The target is a DUF4157 domain-containing protein from Herminiimonas sp.

Target sequence: MVPLTIATELLTAAIALSGLPAITPEQLPPLYAVSRTDLAQLICPQQPQQCPSMAAVFDSEGYRILILSTLDLKDPEDNSFLVHELVHVLQFKQHGDAGFDSCQRVVASERAAYAVQNRYLAVRGLFSQQGMMMRYTQCPPEKTDRETNPLAPPARPAIGESPS

Starting antibody Fv, with each chain numbered sequentially: VH: QVQLQQPGADLVRPGVSVKLSCKASGYPYMFVAINWVKQRPGQGLEWIGMISFALGSSRLSQKFKDKATLTVDKSSSTAYMQLSSPTSEDSAVYYCARSLGASSPFRYWGQGTLVTVSA VL: DIVLTQSPASLTVSLGQRATISCRASKSLEKIGSNYLEWYQQKPGQPPKLLIYRASRLKSGIPARFSGSGSRTDFTLTINPVEADDVATYYCQQTVNGLPTFGGGTKLEIK

Co-folded model of the target and the binder:
């Protein structure tokens, strides 16, 4: 049962690097090691073979973390994906579903989690940059939808949450 | 906030296909599914199918495979369900509902569109 | 298709009493430590409203007198104490394999 001590160390790093309110290790969701096939079936049940490759995901609906069984949690590059999901746990504990209830909030949440993950790696002398494509993700303008599309919804942000 | 806007009613002649709309507020994310649910007057809920905004892929229940076609228009954040060859058995309220993934709860529901197929 | 059987079909209780609604699945709804069963409340002329997800998790904004329990194939929605606002039809739903199905519903009435 080595995962609990590793999870506690990574939680400590996620708190320190994110600046989000701390939680105790007892408040962590259970961690499950899963196959790539199982993860793809959970995320993309209609087209599992075309599912984006993921190393880990925080399932806020089930309050659990799923991680690929092929990850070596003693390797900092591999365990950095768990650091990323622990940031999502902290975000969820602070805001619940409301922290993920629009495109802008989802993009901001992901950017914050990648920033922590990349800082975690940099402190350990690893130069890998995760989440480069998130720098270019754009959301529709909330206030201009009515002005450019008469069928667009009202200019209030939509609440959206998607496990990543 | 996520809101799903549906027209309140649609009058349909038998045999003339009808296309129901569900306008989602906000950005569709990769794993967001729009679900369609049928409810005849005084009866329970029947899941018709779901469609992913990001992938455009859909899944239909076996009962509705030859009755319903699901599409999305990403640019307008609108999902559509087309009912082919409507009969009086298709007279119902049709809800759209958003889930965060294919195995996720339906957290947000439209108000429903009452479809009436005239005899 | 996974069949959900709700019982009773209709239930009458007094204000302040406990209401218990059962949902039984034809196959296990458990995957990787989670049970994919939801409970919805529907009042006439309204869309369904999510109460409970993943068998036992209370949706934000739903009163704590609603609770869900059970695992695998046998699930229960409990309303305690029952209030006048709880007059509605309640549906269970499974989502375990991305082919959702609903139970037949349970109508709750107050004496």
């Amino acid at each position: 049962m080595v995962p609990l001590t590793i999870a506690t160390e990574l939680l400590t790093a996620a708190i320190a690097l994110s600046g989000l309110p701390a939680i105790t290790p007892e408040q962590l969701p259970p961690l499950y090691a899963v196959s790539r096939t199982d993860l793809a079936q959970l995320i993309c049940p209609q087209q599992p073979q075309q599912c984006p490759s993921m190393a880990a995901v925080f399932d806020s609906e089930g309050y659990r973390i799923l991680i690929l069984s092929t990850l070596d949690l003693k390797d900092p590059e591999d365990n950095s994906f768990l650091v990323h999901e622990l940031v999502h746990v902290l975000q969820f504990k602070q805001h619940g579903d409301a922290g993920f209830d629009s495109c802008q909030r989802v993009v901001a949440s992901e950017r914050a989690a990648y920033a922590v993950q990349n800082r975690y790696l940099a402190v350990r002398g690893l130069f890998s940059q995760q989440g480069m494509m998130m720098r270019y993700t754009q959301c529709p303008p909330e206030k201009t939808d009515r002005e450019t599309n008469p069928l667009a919804p009202p200019a209030r942000p939509a609440i959206g949450e998607s496990p990543s | 906030q996520v809101q799903l806007q549906q027209p309140g009613a649609d009058l349909v002649r038998p045999g003339v296909s009808v296309k129901l709309s569900c306008k989602a507020s906000g950005y569709p994310y990769m794993f967001v599914a729009i679900n369609w649910v049928k409810q005849r007057p005084g009866q329970g809920l029947e899941w018709i199918g779901m469609i992913s905004f990001a992938l455009g892929s859909s899944r239909l229940s076996q009962k509705f495979k030859d009755k319903a076609t699901l599409t999305v228009d990403k640019s307008s954040s609108t999902a559509y369900m087309q009912l082919s060859s409507p009969t009086s058995e298709d007279s119902a309220v049709y809800y759209c509902a958003r889930s965060l993934g294919a195995s996720s709860p339906f957290r947000y529901w439209g108000q429903g569109t009452l479809v009436t197929v005239s005899a | 298709d996974i069949v959900l059987t709700q019982s009773p079909a209709s239930l009458t209780v007094s204000l302040g009493q406990r209401a218990t609604i059962s949902c039984r699945a034809s196959k296990s709804l458990e995957k990787i430590g989670s049970n994919y069963l939801e409970w919805y409340q529907q009042k006439p002329g309204q869309p369904p409203k999510l109460l409970i997800y993943r068998a036992s998790r209370l949706k934000s904004g739903i009163p704590a007198r609603f609770s869900g329990s059970g695992s695998r194939t046998d699930f229960t929605l409990t309303i305690n104490p029952v209030e006048a606002d709880d007059v509605a039809t309640y549906y269970c739903q499974q989502t375990v394999n991305g082919l959702p199905t609903f139970g037949g519903g349970t109508k709750l009435e107050i004496k």

Every structure here is predicted, and every binding outcome is computed from those structures rather than measured.

The first candidate carries light Ser34Ile/Tyr53Arg. In the starting design, which serves as the baseline, light Ser34 grazes target Gly62 and Arg64, while the framework residue light Tyr53 rests against target Glu61. Computed binding goes down, and neither mutation is kept. No reliable bound arrangement emerges, so the new contacts are unknown. An arginine beside a glutamate looks attractive, but lost aromatic packing or extra bulk at light position 34 may outweigh that attraction.

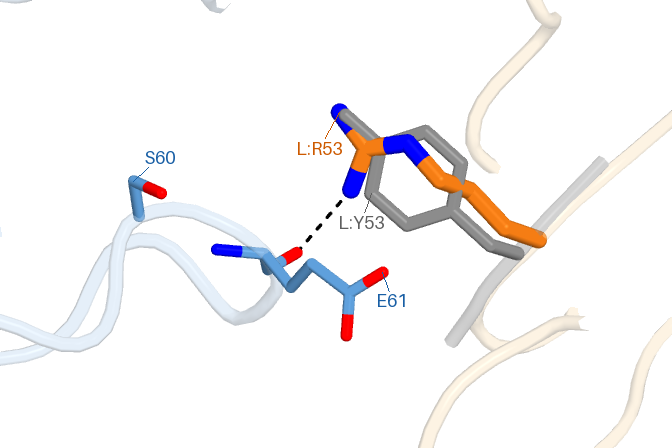
Light Tyr53Arg beside target Ser60 and Glu61, with the old side chain gray, the new one orange and target residues blue. These views use one predicted model apiece and draw its polar contacts as dashes; some don't hold up in repeat predictions, and the text doesn't count them.

Heavy Leu55Ser replaces a CDR-H2 leucine that only brushes target Gln47. The candidate ranks about the same, so the baseline stays. The serine finds no steady partner, and the antibody shifts, separating heavy Tyr27 from target Cys103 and Pro140, and heavy Phe31 from target Ile43. The contacts do not explain why these losses cost so little.

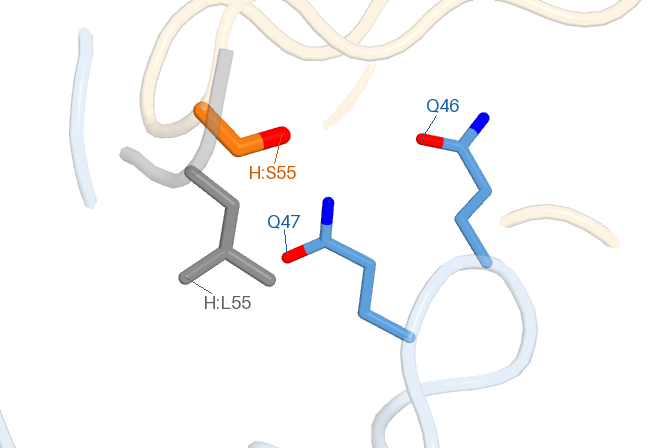
Heavy Leu55Ser near target Gln46 and Gln47.

Next, heavy Arg107Asn is paired with light Ile32Trp. The CDR-H3 arginine forms salt bridges with target Glu61 and Asp97. The CDR-L1 isoleucine nestles against target Tyr32, Val34 and Leu42, and its backbone hydrogen-bonds to target Arg64. The pair is predicted to weaken binding and is dropped. The complex cannot be modelled with confidence. Asparagine lacks the charge for salt bridges, and tryptophan may be too large for the hydrophobic patch, so either could be responsible.

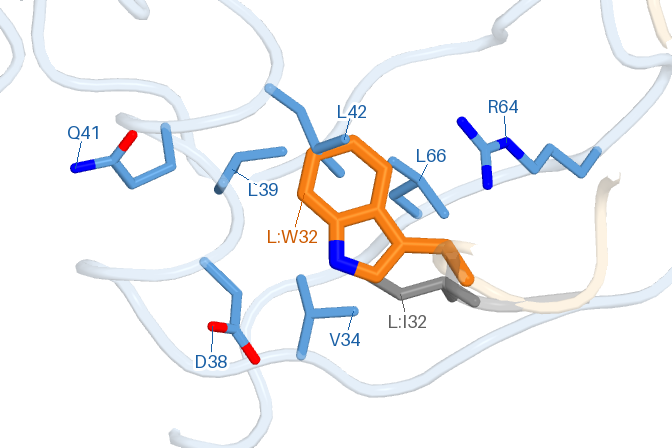
Light Ile32Trp laid onto the baseline pose, among target residues including Val34, Leu42 and Arg64.

Another candidate combines heavy Arg59Ala with light Ile32Glu. Heavy Arg59 donates a hydrogen bond to the backbone of target Pro45, while light Ile32 covers the hydrophobic patch around target Val34. This candidate ranks lower and is set aside. Its placement on the target is uncertain. Pressing a carboxylate against nonpolar side chains is usually costly, though that effect cannot be separated here from removal of the arginine.

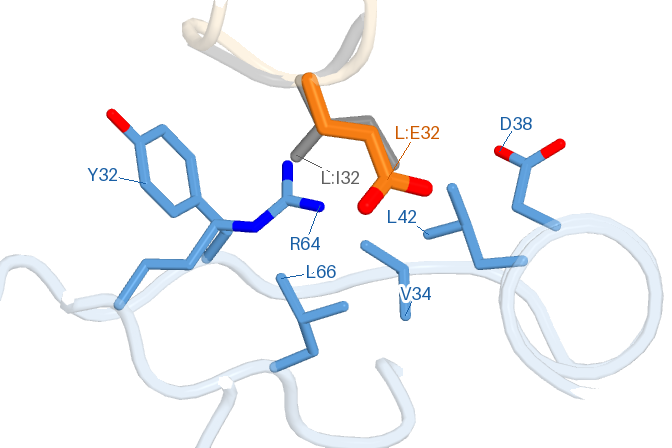
Light Ile32Glu superimposed on the baseline pose, near target Tyr32, Val34, Asp38 and Leu42.

Heavy Arg107Lys changes only the residue that bridges target Glu61 and Asp97, and preserves its positive charge. It is predicted to diminish binding, so the arginine stays. There is no dependable pose to inspect, but the single mutation suggests that charge alone is insufficient. Arginine's flat guanidinium group can donate hydrogen bonds in several directions, which probably serves neighbouring carboxylates better than lysine's compact amine.

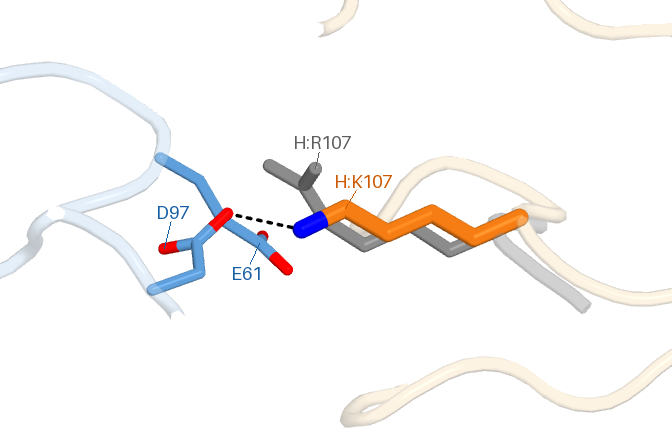
Heavy Arg107Lys with target Glu61 and Asp97.

Heavy Tyr27Ser now accompanies light Ile32Glu. The CDR-H1 tyrosine lies against target Cys103 and Pro140, and the isoleucine against target Tyr32, Val34 and Leu42. Computed binding goes down, leaving the baseline unchanged. No trustworthy contacts can be assigned. Every candidate so far that replaces light Ile32 ranks worse, which suggests that its size and hydrophobicity matter, although each also carries another mutation.

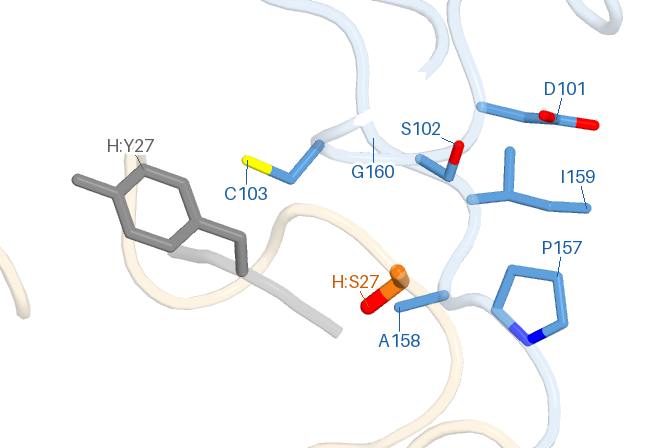
Heavy Tyr27Ser laid onto the baseline pose, near target Asp101, Ser102 and Cys103.

Light Ser34Trp puts a large aromatic side chain where serine skims target Gly62 and Arg64. The candidate ranks worse and is discarded. Its binding geometry is unresolved, but crowding would fit both this result and the earlier candidate with isoleucine here. A position that makes little contact does not necessarily have room to spare.

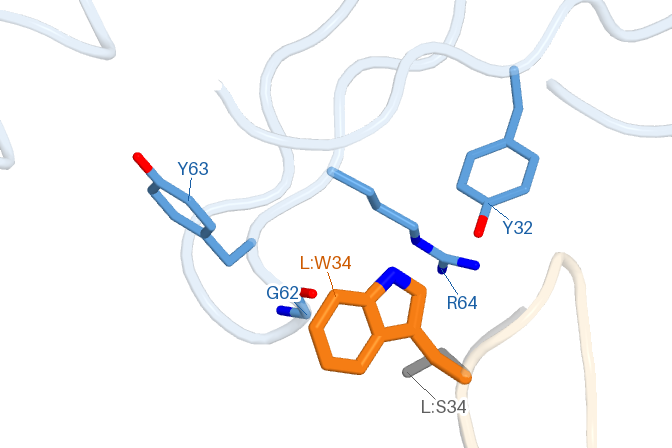
Light Ser34Trp overlaid on the baseline pose, with target Tyr32, Gly62, Tyr63 and Arg64.

Heavy Leu100Tyr comes together with light Tyr36Ser. The CDR-H3 leucine makes only glancing contact with target Glu61, whereas light Tyr36 hydrogen-bonds to target Arg64. The combination is predicted to weaken binding and is not kept. It yields no convincing docked structure. Serine is probably too short to preserve the hydrogen bond, and the added heavy-chain ring may also fit poorly.

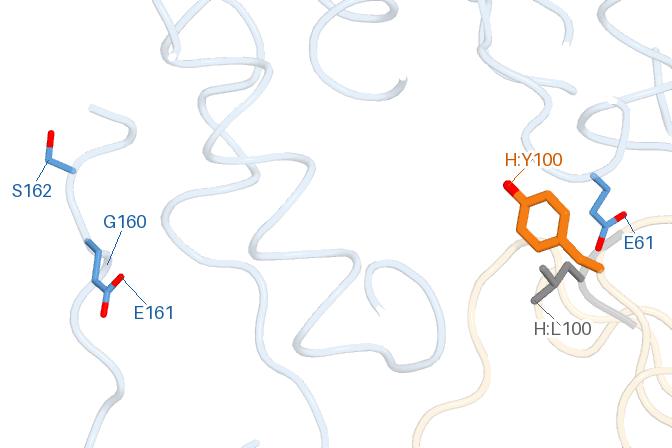
Heavy Leu100Tyr near target Glu61, Gly160, Glu161 and Ser162.

Light Tyr53Arg/Arg54Tyr exchanges adjacent side chains. Light Tyr53 leans on target Glu61. Light Arg54 forms salt bridges with target Asp59 and Glu61 and touches Gly62, though it sits near the like charge of target Arg64. The swap ranks lower, and the baseline holds. Without a reliable pose, one can only infer that the exact placement of charge and ring matters, since the overall composition is unchanged.

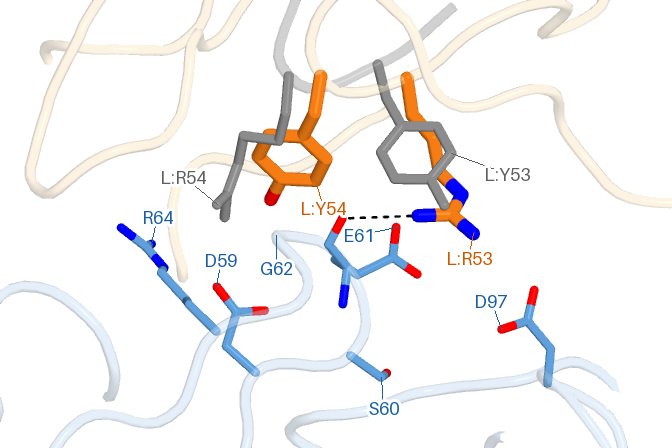
Light Tyr53Arg/Arg54Tyr facing target residues including Asp59, Glu61, Gly62 and Arg64.

Heavy Pro28Leu/Ser52Ile alters residues in CDR-H1 and CDR-H2 that have no consistent contact with the target. Computed binding goes up, and this candidate becomes the baseline. Heavy Ile52 now packs against target Gln46, while heavy Leu28 still has no steady partner. The antibody shifts, and heavy Phe31 loses contact with target Ile43. The added packing may help, as may freeing the loop from proline's constraint, but neither mutation is tested alone.

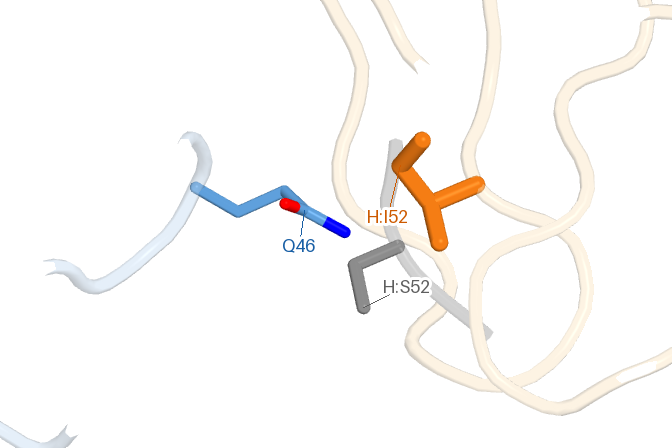
Heavy Ser52Ile beside target Gln46.

Heavy Leu100Arg replaces a leucine that, in this new baseline, lies against target Arg156. The mutation is predicted to strengthen binding and is carried forward. The arginine forms salt bridges with target Glu61 and Asp97, and a shift in pose returns heavy Phe31 to target Ile43. This acidic patch apparently accommodates another positive charge alongside heavy Arg107, something the earlier tyrosine at heavy position 100 cannot supply.

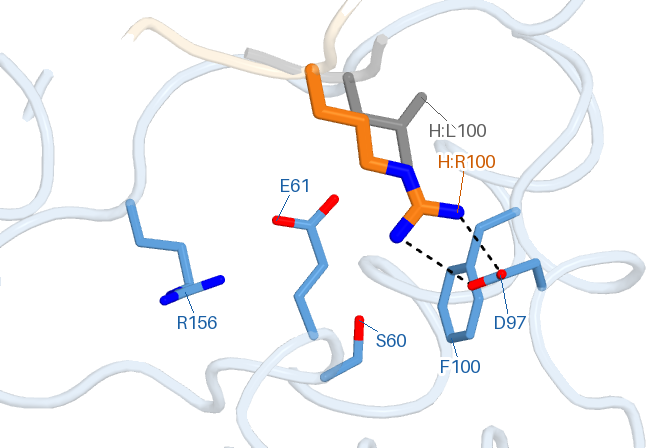
Heavy Leu100Arg among target Ser60, Glu61, Asp97, Phe100 and Arg156.

Heavy Arg59Pro changes a CDR-H2 residue that hydrogen-bonds to the backbone of target Pro45 and now also rests on target Gln46. The candidate ranks far better and becomes the baseline. Proline gives up the hydrogen bond but stays against target Gln46. As the antibody resettles, heavy Ile52 leaves that glutamine, light Leu99 packs against it, and the backbone of light Asn97 hydrogen-bonds to it. Heavy Leu55 also reaches target Cys44.

A compact, rigid ring plausibly lets both chains close around this target loop, repaying the lost bond. The earlier alanine at this position came with light Ile32Glu, so it cannot show whether shortening the side chain would be enough.

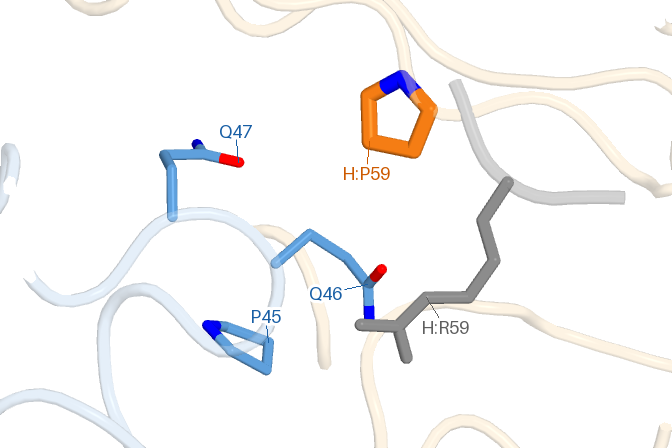
Heavy Arg59Pro alongside target Pro45, Gln46 and Gln47.

Heavy Ser57Gly/Tyr108Phe removes a hydroxyl group at each site. Heavy Ser57 touches and hydrogen-bonds to target Gln47, and heavy Tyr108 hydrogen-bonds to target Asp101. The pair is predicted to boost binding, and both mutations join the baseline. The glycine hardly reaches target Gln47, while the phenylalanine lies against target Asp101. These contacts do not readily explain the gain. Hydrogen bonds that compete with water can be worth little, and glycine may relax the loop, but neither mutation can take sole credit.

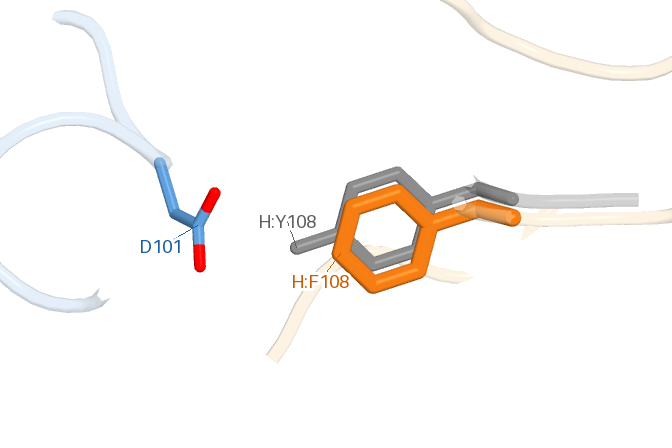
Heavy Tyr108Phe next to target Asp101.

Heavy Tyr27Asn/Tyr29Leu replaces both CDR-H1 tyrosines. Heavy Tyr27 lies along target Ser102, Cys103 and Pro140, while heavy Tyr29 contacts target Cys103 and Val106 and hydrogen-bonds to the backbone of target Phe100. Computed binding is about level, so the tyrosines stay.

In a shifted pose, the asparagine hydrogen-bonds to the target backbone at Phe100 and Asp101 and packs along Asp101 to Cys103. The leucine retains contact with target Cys103. Heavy Arg98 gains a salt bridge to target Asp101, but heavy Leu55 parts from target Cys44 and Gln47. The gains and losses seem to cancel.

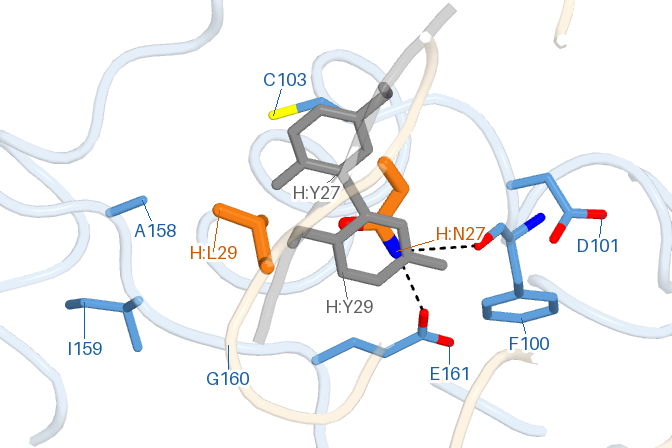
Heavy Tyr27Asn/Tyr29Leu near target residues including Phe100, Asp101 and Cys103.

Heavy Tyr29Leu/Gly56Leu again changes the tyrosine that meets target Phe100, Cys103 and Val106, this time with a glycine that just brushes target Gln47. The candidate ranks on a par with the baseline and is not adopted. Heavy Leu29 sits against target Val106, and the backbone of heavy Leu56 hydrogen-bonds to target Gln47 and Gln50. These bonds may offset the tyrosine's lost contacts, or both mutations may simply matter little.

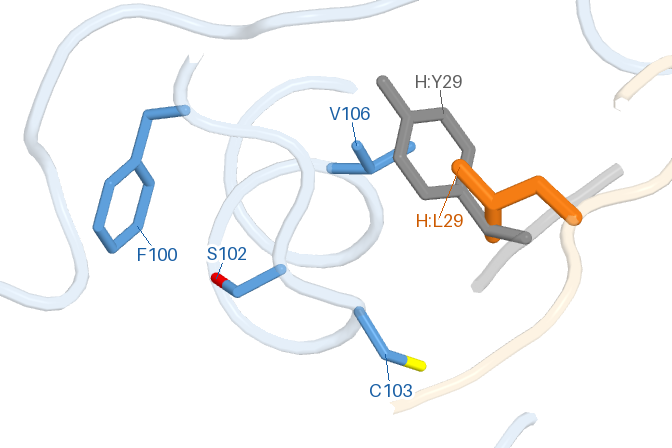
Heavy Tyr29Leu with target Phe100, Ser102, Cys103 and Val106.

Heavy Gly26Ala adds a methyl group to a residue in marginal contact with target Glu142. Predicted binding is essentially unchanged, and the glycine is retained. Alanine's contact is just as faint, probably because this position lies at the rim of the interface.

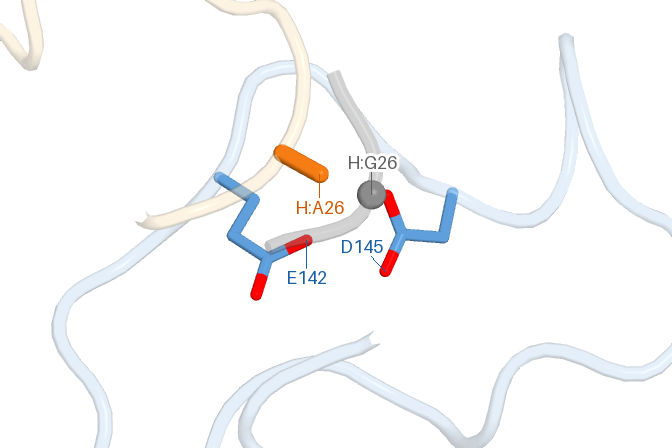
Heavy Gly26Ala near target Glu142 and Asp145.

Heavy Gly57Ser, a return to the starting residue, is combined with light Arg57Asn. The glycine grazes target Gln47, and the CDR-L2 arginine hydrogen-bonds to the backbone of target Glu61. The candidate ranks about the same, and the baseline stands. The serine recovers its hydrogen bond and packing with target Gln47, but heavy Leu55 loses contact with that glutamine, and the asparagine scarcely reaches target Glu61. A bond gained on one chain may balance a bond lost on the other.

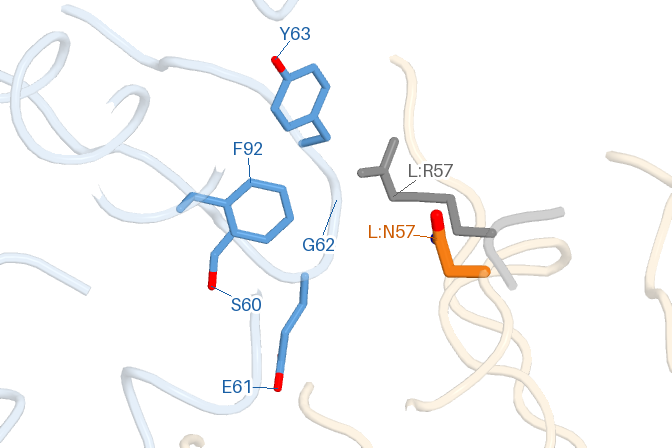
Light Arg57Asn beside target Ser60, Glu61, Gly62, Tyr63 and Phe92.

The best design overall carries heavy Pro28Leu/Ser52Ile/Ser57Gly/Arg59Pro/Leu100Arg/Tyr108Phe with an unchanged light chain. It ranks far higher than the starting design, and its interface is predicted with confidence.

Final sequence: VH: QVQLQQPGADLVRPGVSVKLSCKASGYLYMFVAINWVKQRPGQGLEWIGMIIFALGGSPLSQKFKDKATLTVDKSSSTAYMQLSSPTSEDSAVYYCARSRGASSPFRFWGQGTLVTVSA VL: DIVLTQSPASLTVSLGQRATISCRASKSLEKIGSNYLEWYQQKPGQPPKLLIYRASRLKSGIPARFSGSGSRTDFTLTINPVEADDVATYYCQQTVNGLPTFGGGTKLEIK

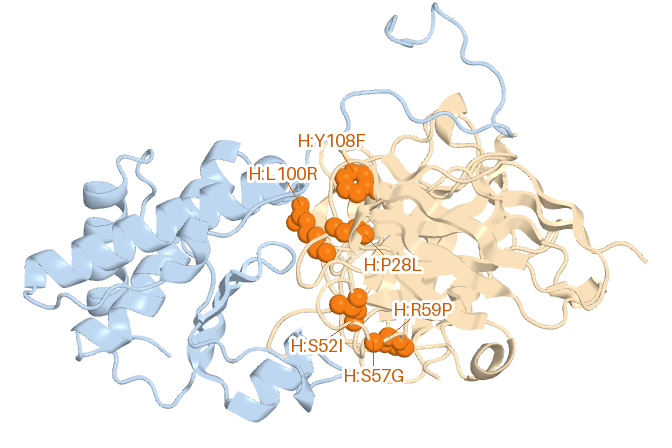
The whole final complex, with the target pale blue, the antibody pale orange and side chains that differ from the start as orange spheres.

Against this target, the predictions favor arginines facing the acidic surface. Heavy Arg100 and Arg107 share target Glu61 and Asp97, heavy Arg100 also reaches target Asp101, and light Arg54 pairs with target Asp59 and Glu61. They also favor close packing around the target loop from Cys44 to Gln47. Proline at heavy position 59 gives the largest predicted gain, with heavy Phe31, heavy Leu55 and light Leu99 supplying nonpolar surface around the loop.

On the light chain, the favored pattern is a medium-sized hydrophobic residue at position 32, a small one at 34, and tyrosines at 36 and 53, although much of that evidence comes from paired mutations. Heavy positions 26, 27, 29, 56 and 57 appear more tolerant, and new hydrogen bonds there bring no net predicted gain in the combinations tried. The predictions argue against replacing heavy Arg107, even with lysine, and against enlarging light Ser34 or swapping light Tyr53 and Arg54. More tentatively, they discourage an acidic or very bulky side chain in place of light Ile32.